The binder covers a helical surface of its target, a glutaredoxin domain-containing protein. Much of this surface is nonpolar, with positively charged side chains and a stretch of loop alongside.

Target sequence: MRFLLKGFRNGLGAIIAFISWIVPVSKVKRTSEQQHKVDKETINIELYQFFGCPFCIKTRRMIKRLNLHIITRNAQTIGSKFRDEIQRETGKVQVPCLKITNGDEVQWMFESNEISTYLNKHFR

Starting binder sequence: DEIIILIIEFIQQLIDDLTIIIDIFDDYEYANEEEEEEGGSERSRIRRRIVRRIKSILKIIIAILEELKAILIAALQ

This is the structural model for those sequences.
């Protein structure tokens, strides 16, 4: 029972990834100066994600729509430094997750809806 | 009981995944909204109509899944 449900779920994620790949994203339009300002403001933001996770796909599409150049980190591979980092720093491997660095302070933001609200509010 | 809980969790994951597909098609409609204002092609208008119909079908499926989930939750009580 669980094995079949897990296989179906993985297949649906692949379908969502395919749909995401073929459906274009219309980027917001900015002047070069406005885009430079946004790029500077996002330099300290990193997205921890799984490639085929539907919520991560939603978040990546939002980032693309806002034309943000946010660094993505693959937290999917067991034993990778990014997966180990998120487990160590937050106690869980939950994606999508933003790592927001402000000087010596690091904020971890979970939940795709919260991430979407944050990005839309600050970088529309 | 454990089987019912597993089915409820599976239904919720289906709902979440279908909602994300709807969100992806919302991105498509947003992009075409700008094109429509600048005079879109006949093929573009047909594609937008198809996307809206697909979204409507997905919303109906989600509503059915939400109702099925509620029935199963009630069965646990």
């Amino acid at each position: 029972m669980r094995f079949l449900l897990k296989g179906f779920r993985n297949g649906l994620g692949a379908i969502i990834a395919f749909i995401s790949w073929i459906v274009p994203v219309s980027k917001v339009k900015r002047t070069s100066e406005q885009q430079h300002k946004v790029d500077k403001e996002t330099i300290n933001i990193e997205l921890y994600q799984f490639f085929g996770c539907p919520f991560c796909i939603k978040t990546r599409r939002m980032i693309k729509r806002l034309n943000l150049h946010i660094i993505t980190r693959n937290a999917q591979t067991i034993g990778s430094k990014f997966r180990d980092e998120i487990q160590r720093e937050t106690g869980k491997v939950q994606v999508p997750c933003l790592k927001i660095t402000n000087g010596d302070e690091v904020q971890w933001m979970f939940e795709s809806n919260e991430i979407s609200t944050y990005l839309n509010k600050h970088f529309r | 009981d454990e089987i019912i809980i597993l089915i409820i969790e599976f239904i919720q994951q289906l709902i979440d995944d279908l909602t994300i597909i709807i969100d992806i098609f919302d991105d498509y409609e947003y992009a075409n909204e700008e094109e429509e204002e600048e005079g879109g092609s006949e093929r573009s208008r047909i594609r937008r109509r198809i996307v809206r119909r697909i979204k409507s079908i997905l919303k109906i499926i989600i509503a059915i899944l939400e109702e099925l989930k509620a029935i199963l939750i009630a069965a646990l009580q």

The binder's first helix lies across the surface, from the target's Leu5 and Phe8, past Leu12, Ile16 and Ile19, to Val23. It also meets the target's Pro54, Phe55, Lys58 and Arg61. All structures and binding outcomes here come from computation, and none has been measured. Each mutant is made from the running best, initially the starting binder, and compared with it.

## Mutant 1: positions 10 and 20

F10W/I20F is predicted to bind worse. In the running best, the binder's Phe10 rests against target Leu5 and Phe8, and its Ile20 against Pro54, Phe55 and Lys58. The mutant cannot be placed reliably on the target. Both replacements are larger, so crowding is plausible, though it could arise at either site. The starting binder stays.

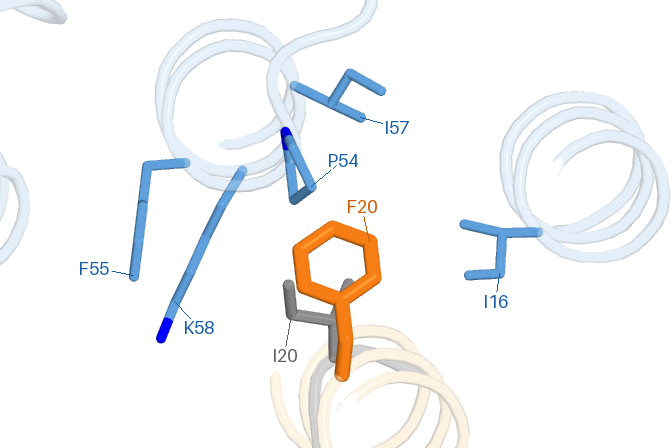
I20F near target Pro54, Phe55 and Lys58, with the old side chain in gray, the new one in orange and target residues in blue. Dashes in these pictures mark polar contacts in a single prediction; the text goes by what most predictions agree on, which may be fewer bonds.

## Mutant 2: positions 24 and 27

I24Q/D27E is computed to be unfavorable. The binder's Ile24 nestles among target Ile19, Ser20, Val23 and Arg61, while its Asp27 forms a salt bridge with that arginine. No dependable arrangement emerges for the mutant. Glutamine brings an amide into a largely nonpolar site, and glutamate moves the charge farther from the helix; either could be responsible. Neither is kept.

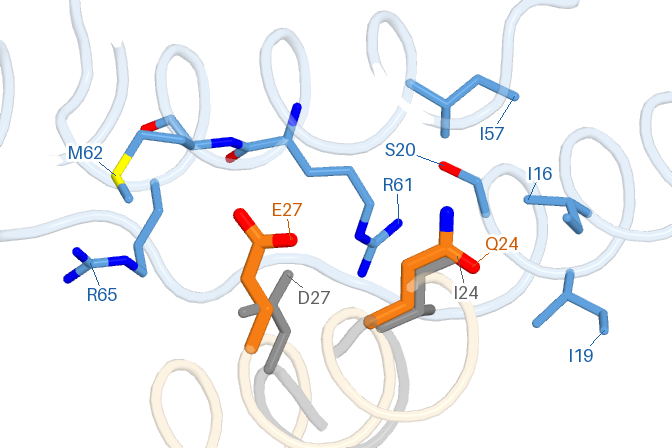
I24Q/D27E laid onto the earlier design's pose, near target Ile19, Ser20, Arg61 and Arg65.

## Mutant 3: position 25

F25I is disfavored by the calculation. The binder's Phe25 leans on target Ile19, and with isoleucine the binding mode becomes uncertain. Since both residues are hydrophobic, shape may be the issue: isoleucine branches close to the backbone and might fit poorly here. Phenylalanine is retained.

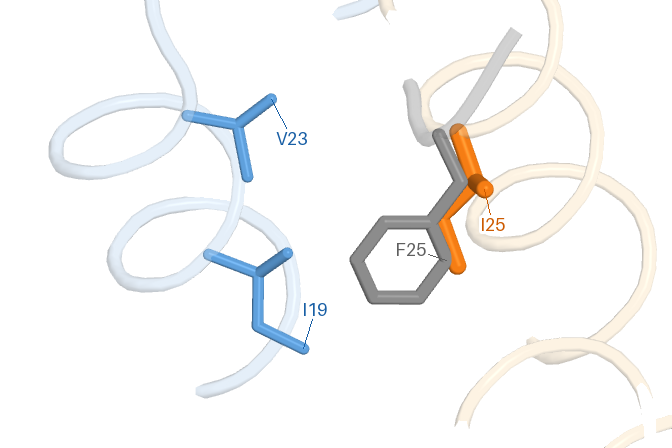
F25I beside target Ile19 and Val23.

## Mutant 4: position 28

With Y28G, computed binding goes up. The binder's Tyr28 lies against target Val23, whereas glycine only grazes Val23 and Pro24. New contacts appear elsewhere: binder Asp17 pairs with target Arg9, Ala31 meets target Pro24, and Glu34 hydrogen-bonds to target Ser26. Removing the ring probably lets the helix settle closer to the target's loop, which would explain why a smaller residue helps. This mutant becomes the running best.

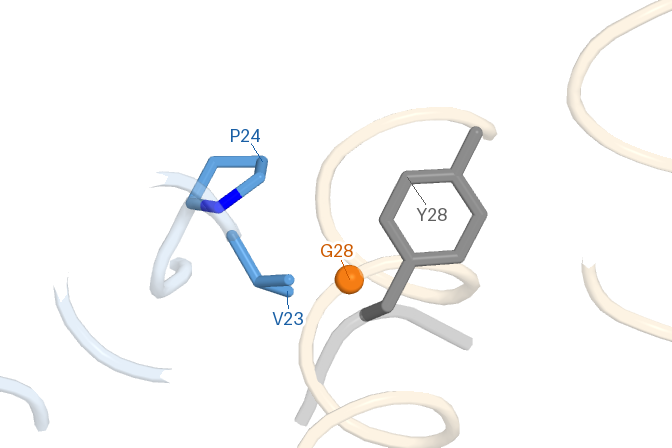
Y28G beside target Val23 and Pro24.

## Mutant 5: position 17

D17I is predicted to be strongly deleterious. The binder's Asp17 reaches the charge of target Arg9 while lying against Leu12, Ile16 and Pro54. Those nonpolar neighbors might seem to invite isoleucine, yet the mutant has no well-defined position on the target. The site appears to need aspartate's particular combination of small size and polarity. The edit is dropped.

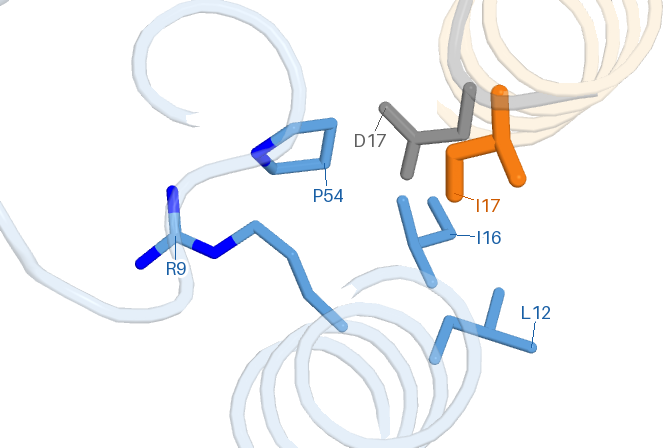
D17I among target Arg9, Leu12, Ile16 and Pro54.

## Mutant 6: positions 24 and 25

I24L/F25S is predicted to bind far worse. The binder's Ile24 and Phe25 both touch target Ile19, with Ile24 also meeting Ser20, Val23 and Arg61. The mutant's placement is too uncertain to assign contacts. Leucine changes the branching at one position, and serine replaces a ring with a small polar group at the other. Their effects cannot be separated, and both are discarded.

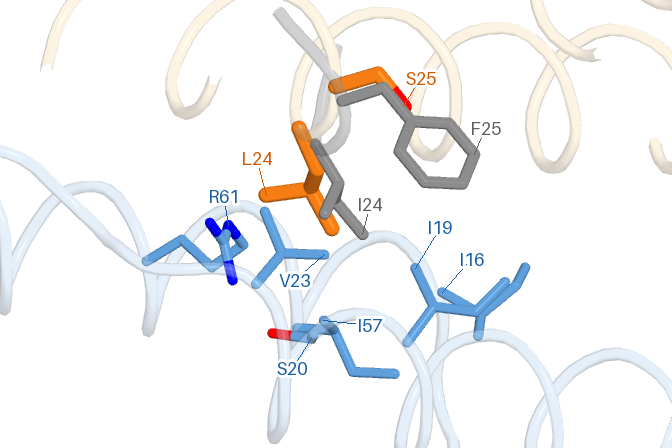
I24L/F25S laid onto the earlier design's pose, near target Ile19, Ser20, Val23 and Arg61.

## Mutant 7: positions 25 and 31

F25G/A31H is predicted to be neutral. Glycine gives up the contact between binder Phe25 and target Ile19, while histidine touches target Pro24 and Ser26 as alanine does. The salt bridge from binder Asp17 to target Arg9 also disappears. Unless histidine compensates, neither lost contact is essential, so the F25I result may reflect isoleucine's own shape more than the missing ring. The running best is unchanged.

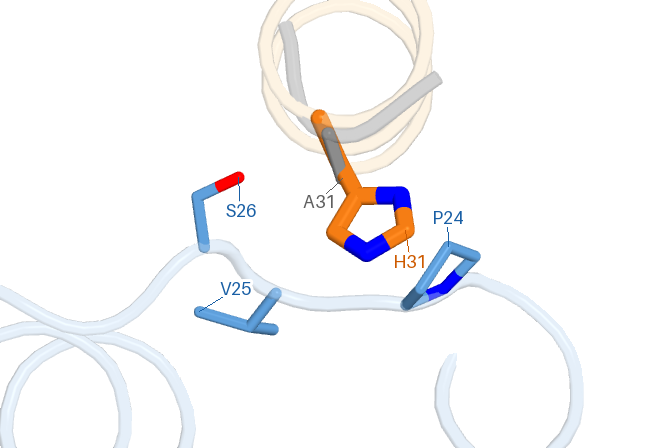
A31H next to target Pro24, Val25 and Ser26.

## Mutant 8: positions 24 and 27

Computed binding goes down sharply with I24H/D27N. In the running best, binder Ile24 occupies its site by target Ile19 and Val23, and binder Asp27 pairs with both Arg61 and Arg65. The mutant yields no trustworthy complex. Histidine is bulkier and more polar than isoleucine, and asparagine removes the charge facing the arginines. Either change could account for the loss, and neither is adopted.

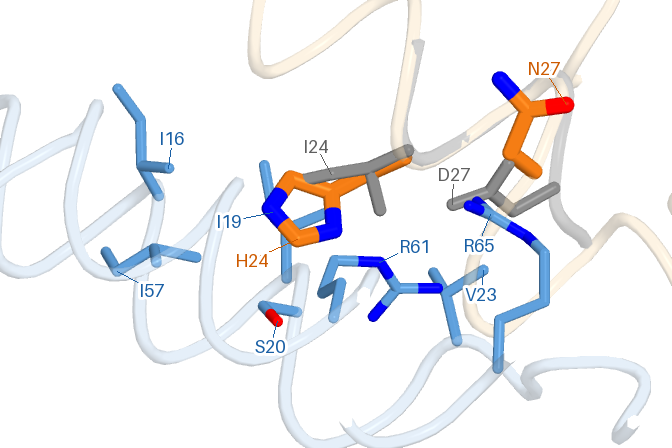
I24H/D27N laid onto the earlier design's pose, near target Ile19, Val23, Arg61 and Arg65.

## Mutant 9: positions 13 and 23

Q13G/D23E is favored by the calculation. The binder's Gln13 hydrogen-bonds to target Arg9, which glycine scarcely touches. Binder Asp23 has drifted to the edge of contact with target Lys58, and the longer glutamate restores their original salt bridge. Binder Leu6 also gains contact with target Arg2 and Leu5, and binder Ile21 with Ile19. Better reach is an attractive explanation, but glycine may also help the helix settle. Both edits are carried forward.

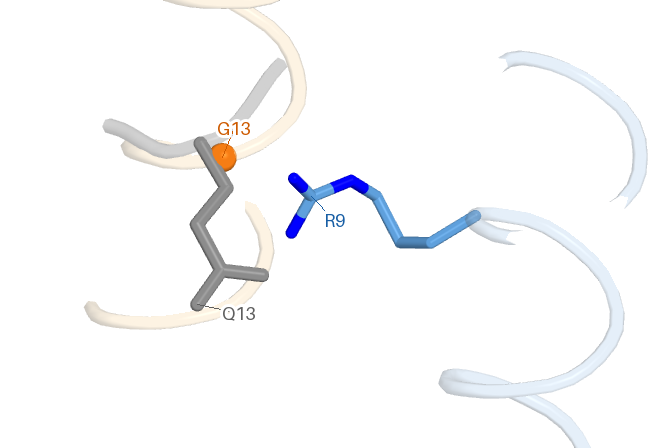
Q13G beside target Arg9.

## Mutant 10: positions 3 and 14

I3Y/L14V is computed to be favorable. Binder Tyr3, like the isoleucine it replaces, only brushes target Met1, and binder Val14 keeps leucine's contact with target Phe8. These nearly unchanged contacts do not explain the gain. The pair joins the running best.

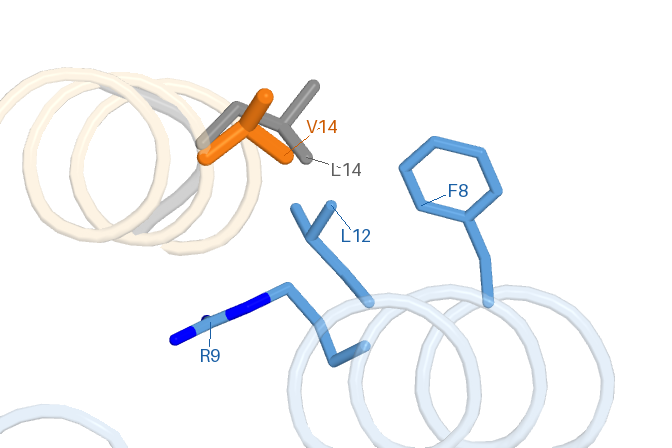
L14V near target Phe8, Arg9 and Leu12.

## Mutant 11: positions 17 and 21

D17E/I21T is computed to be highly unfavorable. Binder Glu17 preserves the salt bridge to target Arg9 and the contacts with Leu12, Ile16 and Pro54. Binder Thr21, however, hardly reaches target Ile16 and Ile19, where isoleucine sits snugly, and binder Val14 loses target Phe8. Poorer nonpolar packing may be the cause, with the smaller threonine, the longer glutamate or both contributing. The running best stands.

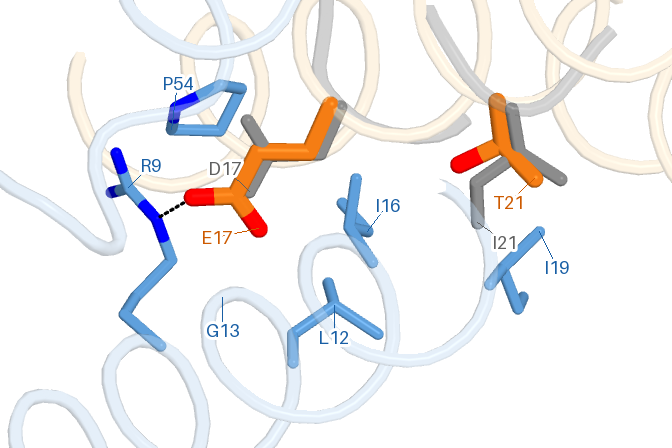
D17E/I21T near target Arg9, Leu12, Ile16, Ile19 and Pro54.

## Mutant 12: positions 16 and 17

The calculation strongly disfavors D16E/D17K. The binder's Asp16 lies against target Phe55, and its Asp17 pairs with target Arg9. The mutant finds no convincing docking position. Lysine puts a long, positive side chain where a short acid faces an arginine, so repulsion and crowding are likely, although D16E may add to the loss. Both aspartates stay.

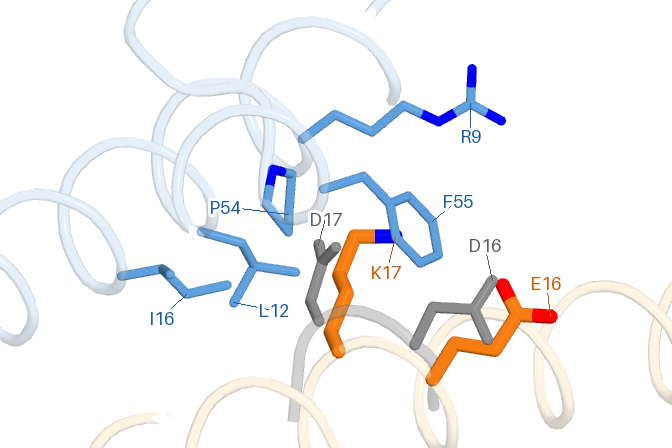
D16E/D17K near target Arg9, Leu12, Ile16, Pro54 and Phe55.

## Mutant 13: positions 21 and 30

I21M/Y30E is predicted to be beneficial. Binder Met21 maintains the contacts with target Ile16 and Ile19. At binder position 30, tyrosine's contact with target Ser26 gives way to a salt bridge from glutamate to Arg65. Binder Leu18 gains target Leu12, while binder Phe25 loses target Val23. The added charge pairing and methionine's flexible fit could each help, and this mutant takes over as the running best.

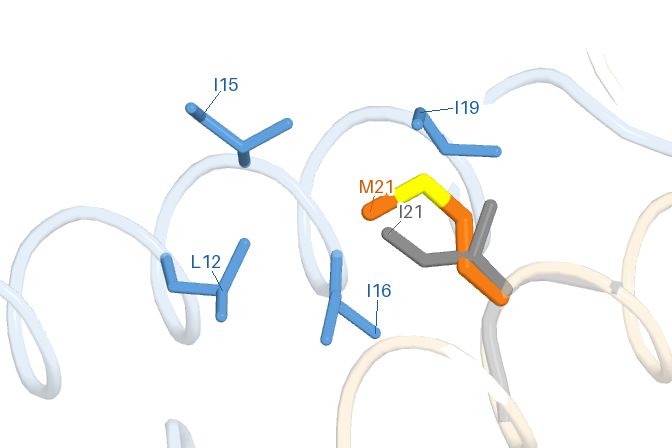
I21M near target Leu12, Ile15, Ile16 and Ile19.

## Mutant 14: positions 6 and 34

L6M/E34K leaves computed binding about the same. Binder Met6 extends leucine's contact with target Leu5 to Met1 and Arg2, but binder Tyr3 loses Met1. Binder Lys34 hydrogen-bonds to target Ser26, as glutamate does. Contacts at the end of the interface seem merely to be redistributed, and the edits are not kept.

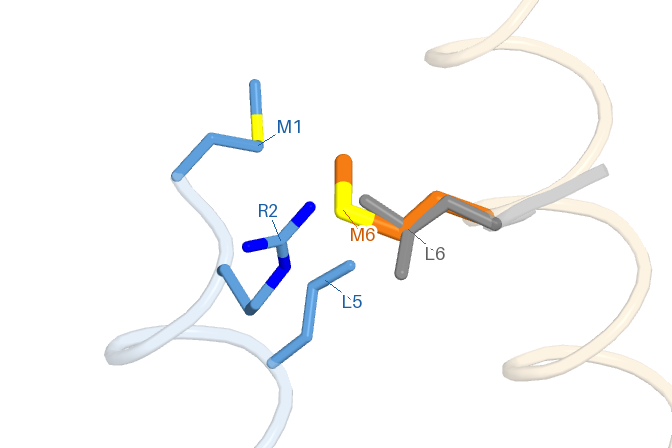
L6M near target Met1, Arg2 and Leu5.

## Mutant 15: positions 17 and 25

D17E/F25Y is predicted to bind much worse. Binder Glu17 again keeps the Arg9 salt bridge and its other target neighbors, and binder Tyr25 touches target Ile19 as phenylalanine does. The contacts offer no clear cause. Because D17E is shared with mutant 11, its extra length is a suspect, though it is never tested alone. The running best remains in place.

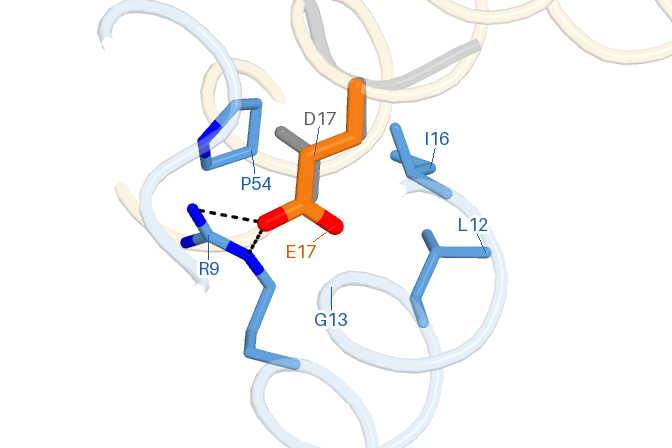
D17E among target Arg9, Leu12, Ile16 and Pro54.

## Mutant 16: position 34

E34K on its own is predicted to be neutral. The binder's hydrogen bond to target Ser26 survives the charge reversal. A serine hydroxyl can both donate and accept hydrogen bonds, which may explain why either charge serves. Glutamate is retained.

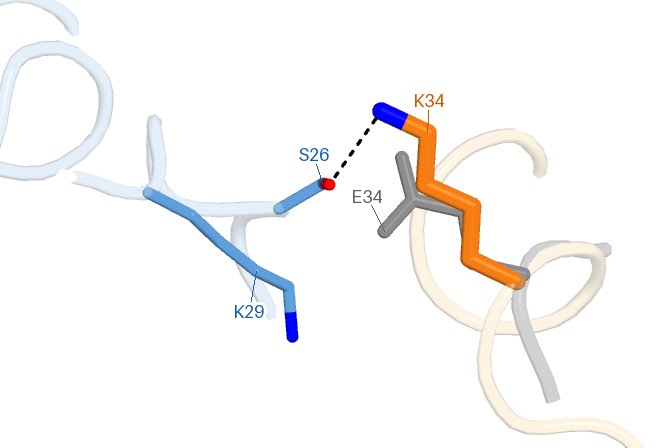
E34K near target Ser26 and Lys29.

## Mutant 17: positions 6 and 71

L6M/I71M makes no appreciable difference to computed binding. Binder Met6 keeps target Leu5 and adds Arg2, again without evident benefit. Position 71, on the binder's second helix, has no lasting contact with the target as either residue. Neither edit is carried forward.

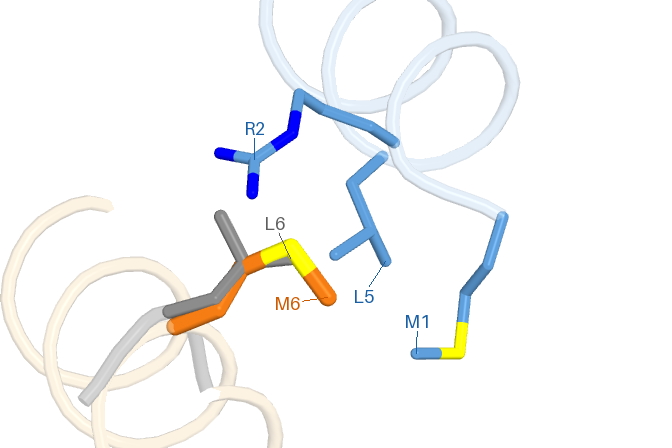
L6M beside target Met1, Arg2 and Leu5.

## What the target asks of a binder

The best design overall is mutant 13, which carries I3Y/Q13G/L14V/I21M/D23E/Y28G/Y30E. It is predicted to bind far better than the starting binder, and its interface is modelled with confidence.

Final binder sequence: DEYIILIIEFIQGVIDDLTIMIEIFDDGEEANEEEEEEGGSERSRIRRRIVRRIKSILKIIIAILEELKAILIAALQ

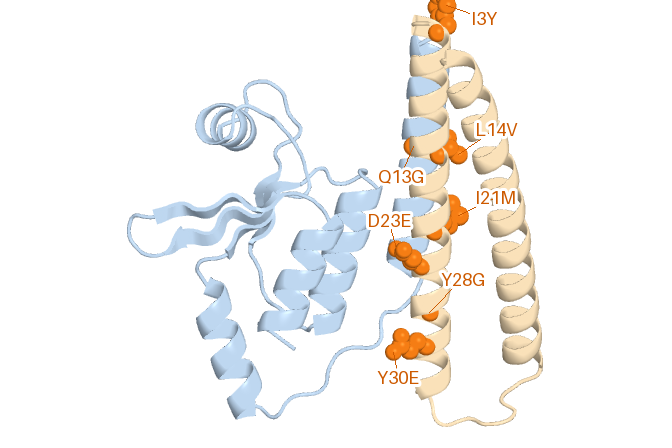
The whole final complex, with the target in pale blue, the binder in pale orange and side chains that differ from the start as orange spheres.

The predictions favor one helix that combines nonpolar packing with well-placed acids. Binder Phe10 and Val14 cover the target's Phe8 region, Leu18 meets Leu12, and Met21 and Ile24 cover the stretch from Ile16 to Val23. Binder Ile20 lies against target Pro54 and Phe55. These positions appear to need hydrophobic side chains of suitable size and shape. Every mutant that replaces Ile24 is disfavored, although each carries another edit as well.

Among the binder's acids, Asp17 faces target Arg9, Glu23 reaches Lys58, Asp27 pairs with Arg61 and Arg65, and Glu30 with Arg65. The predictions particularly favor the short aspartate at position 17, since every mutant replacing it fares far worse, even when the salt bridge survives. Near the target's loop, glycine is favored over tyrosine at binder position 28, while position 34 accepts either charge.

The calculations argue against isoleucine at binder positions 17 and 25 and against bulk at 28. More tentatively, because the edits come in pairs, they discourage enlarging positions 10 and 20, placing polar residues at 21 or 24, and lengthening or neutralizing Asp27.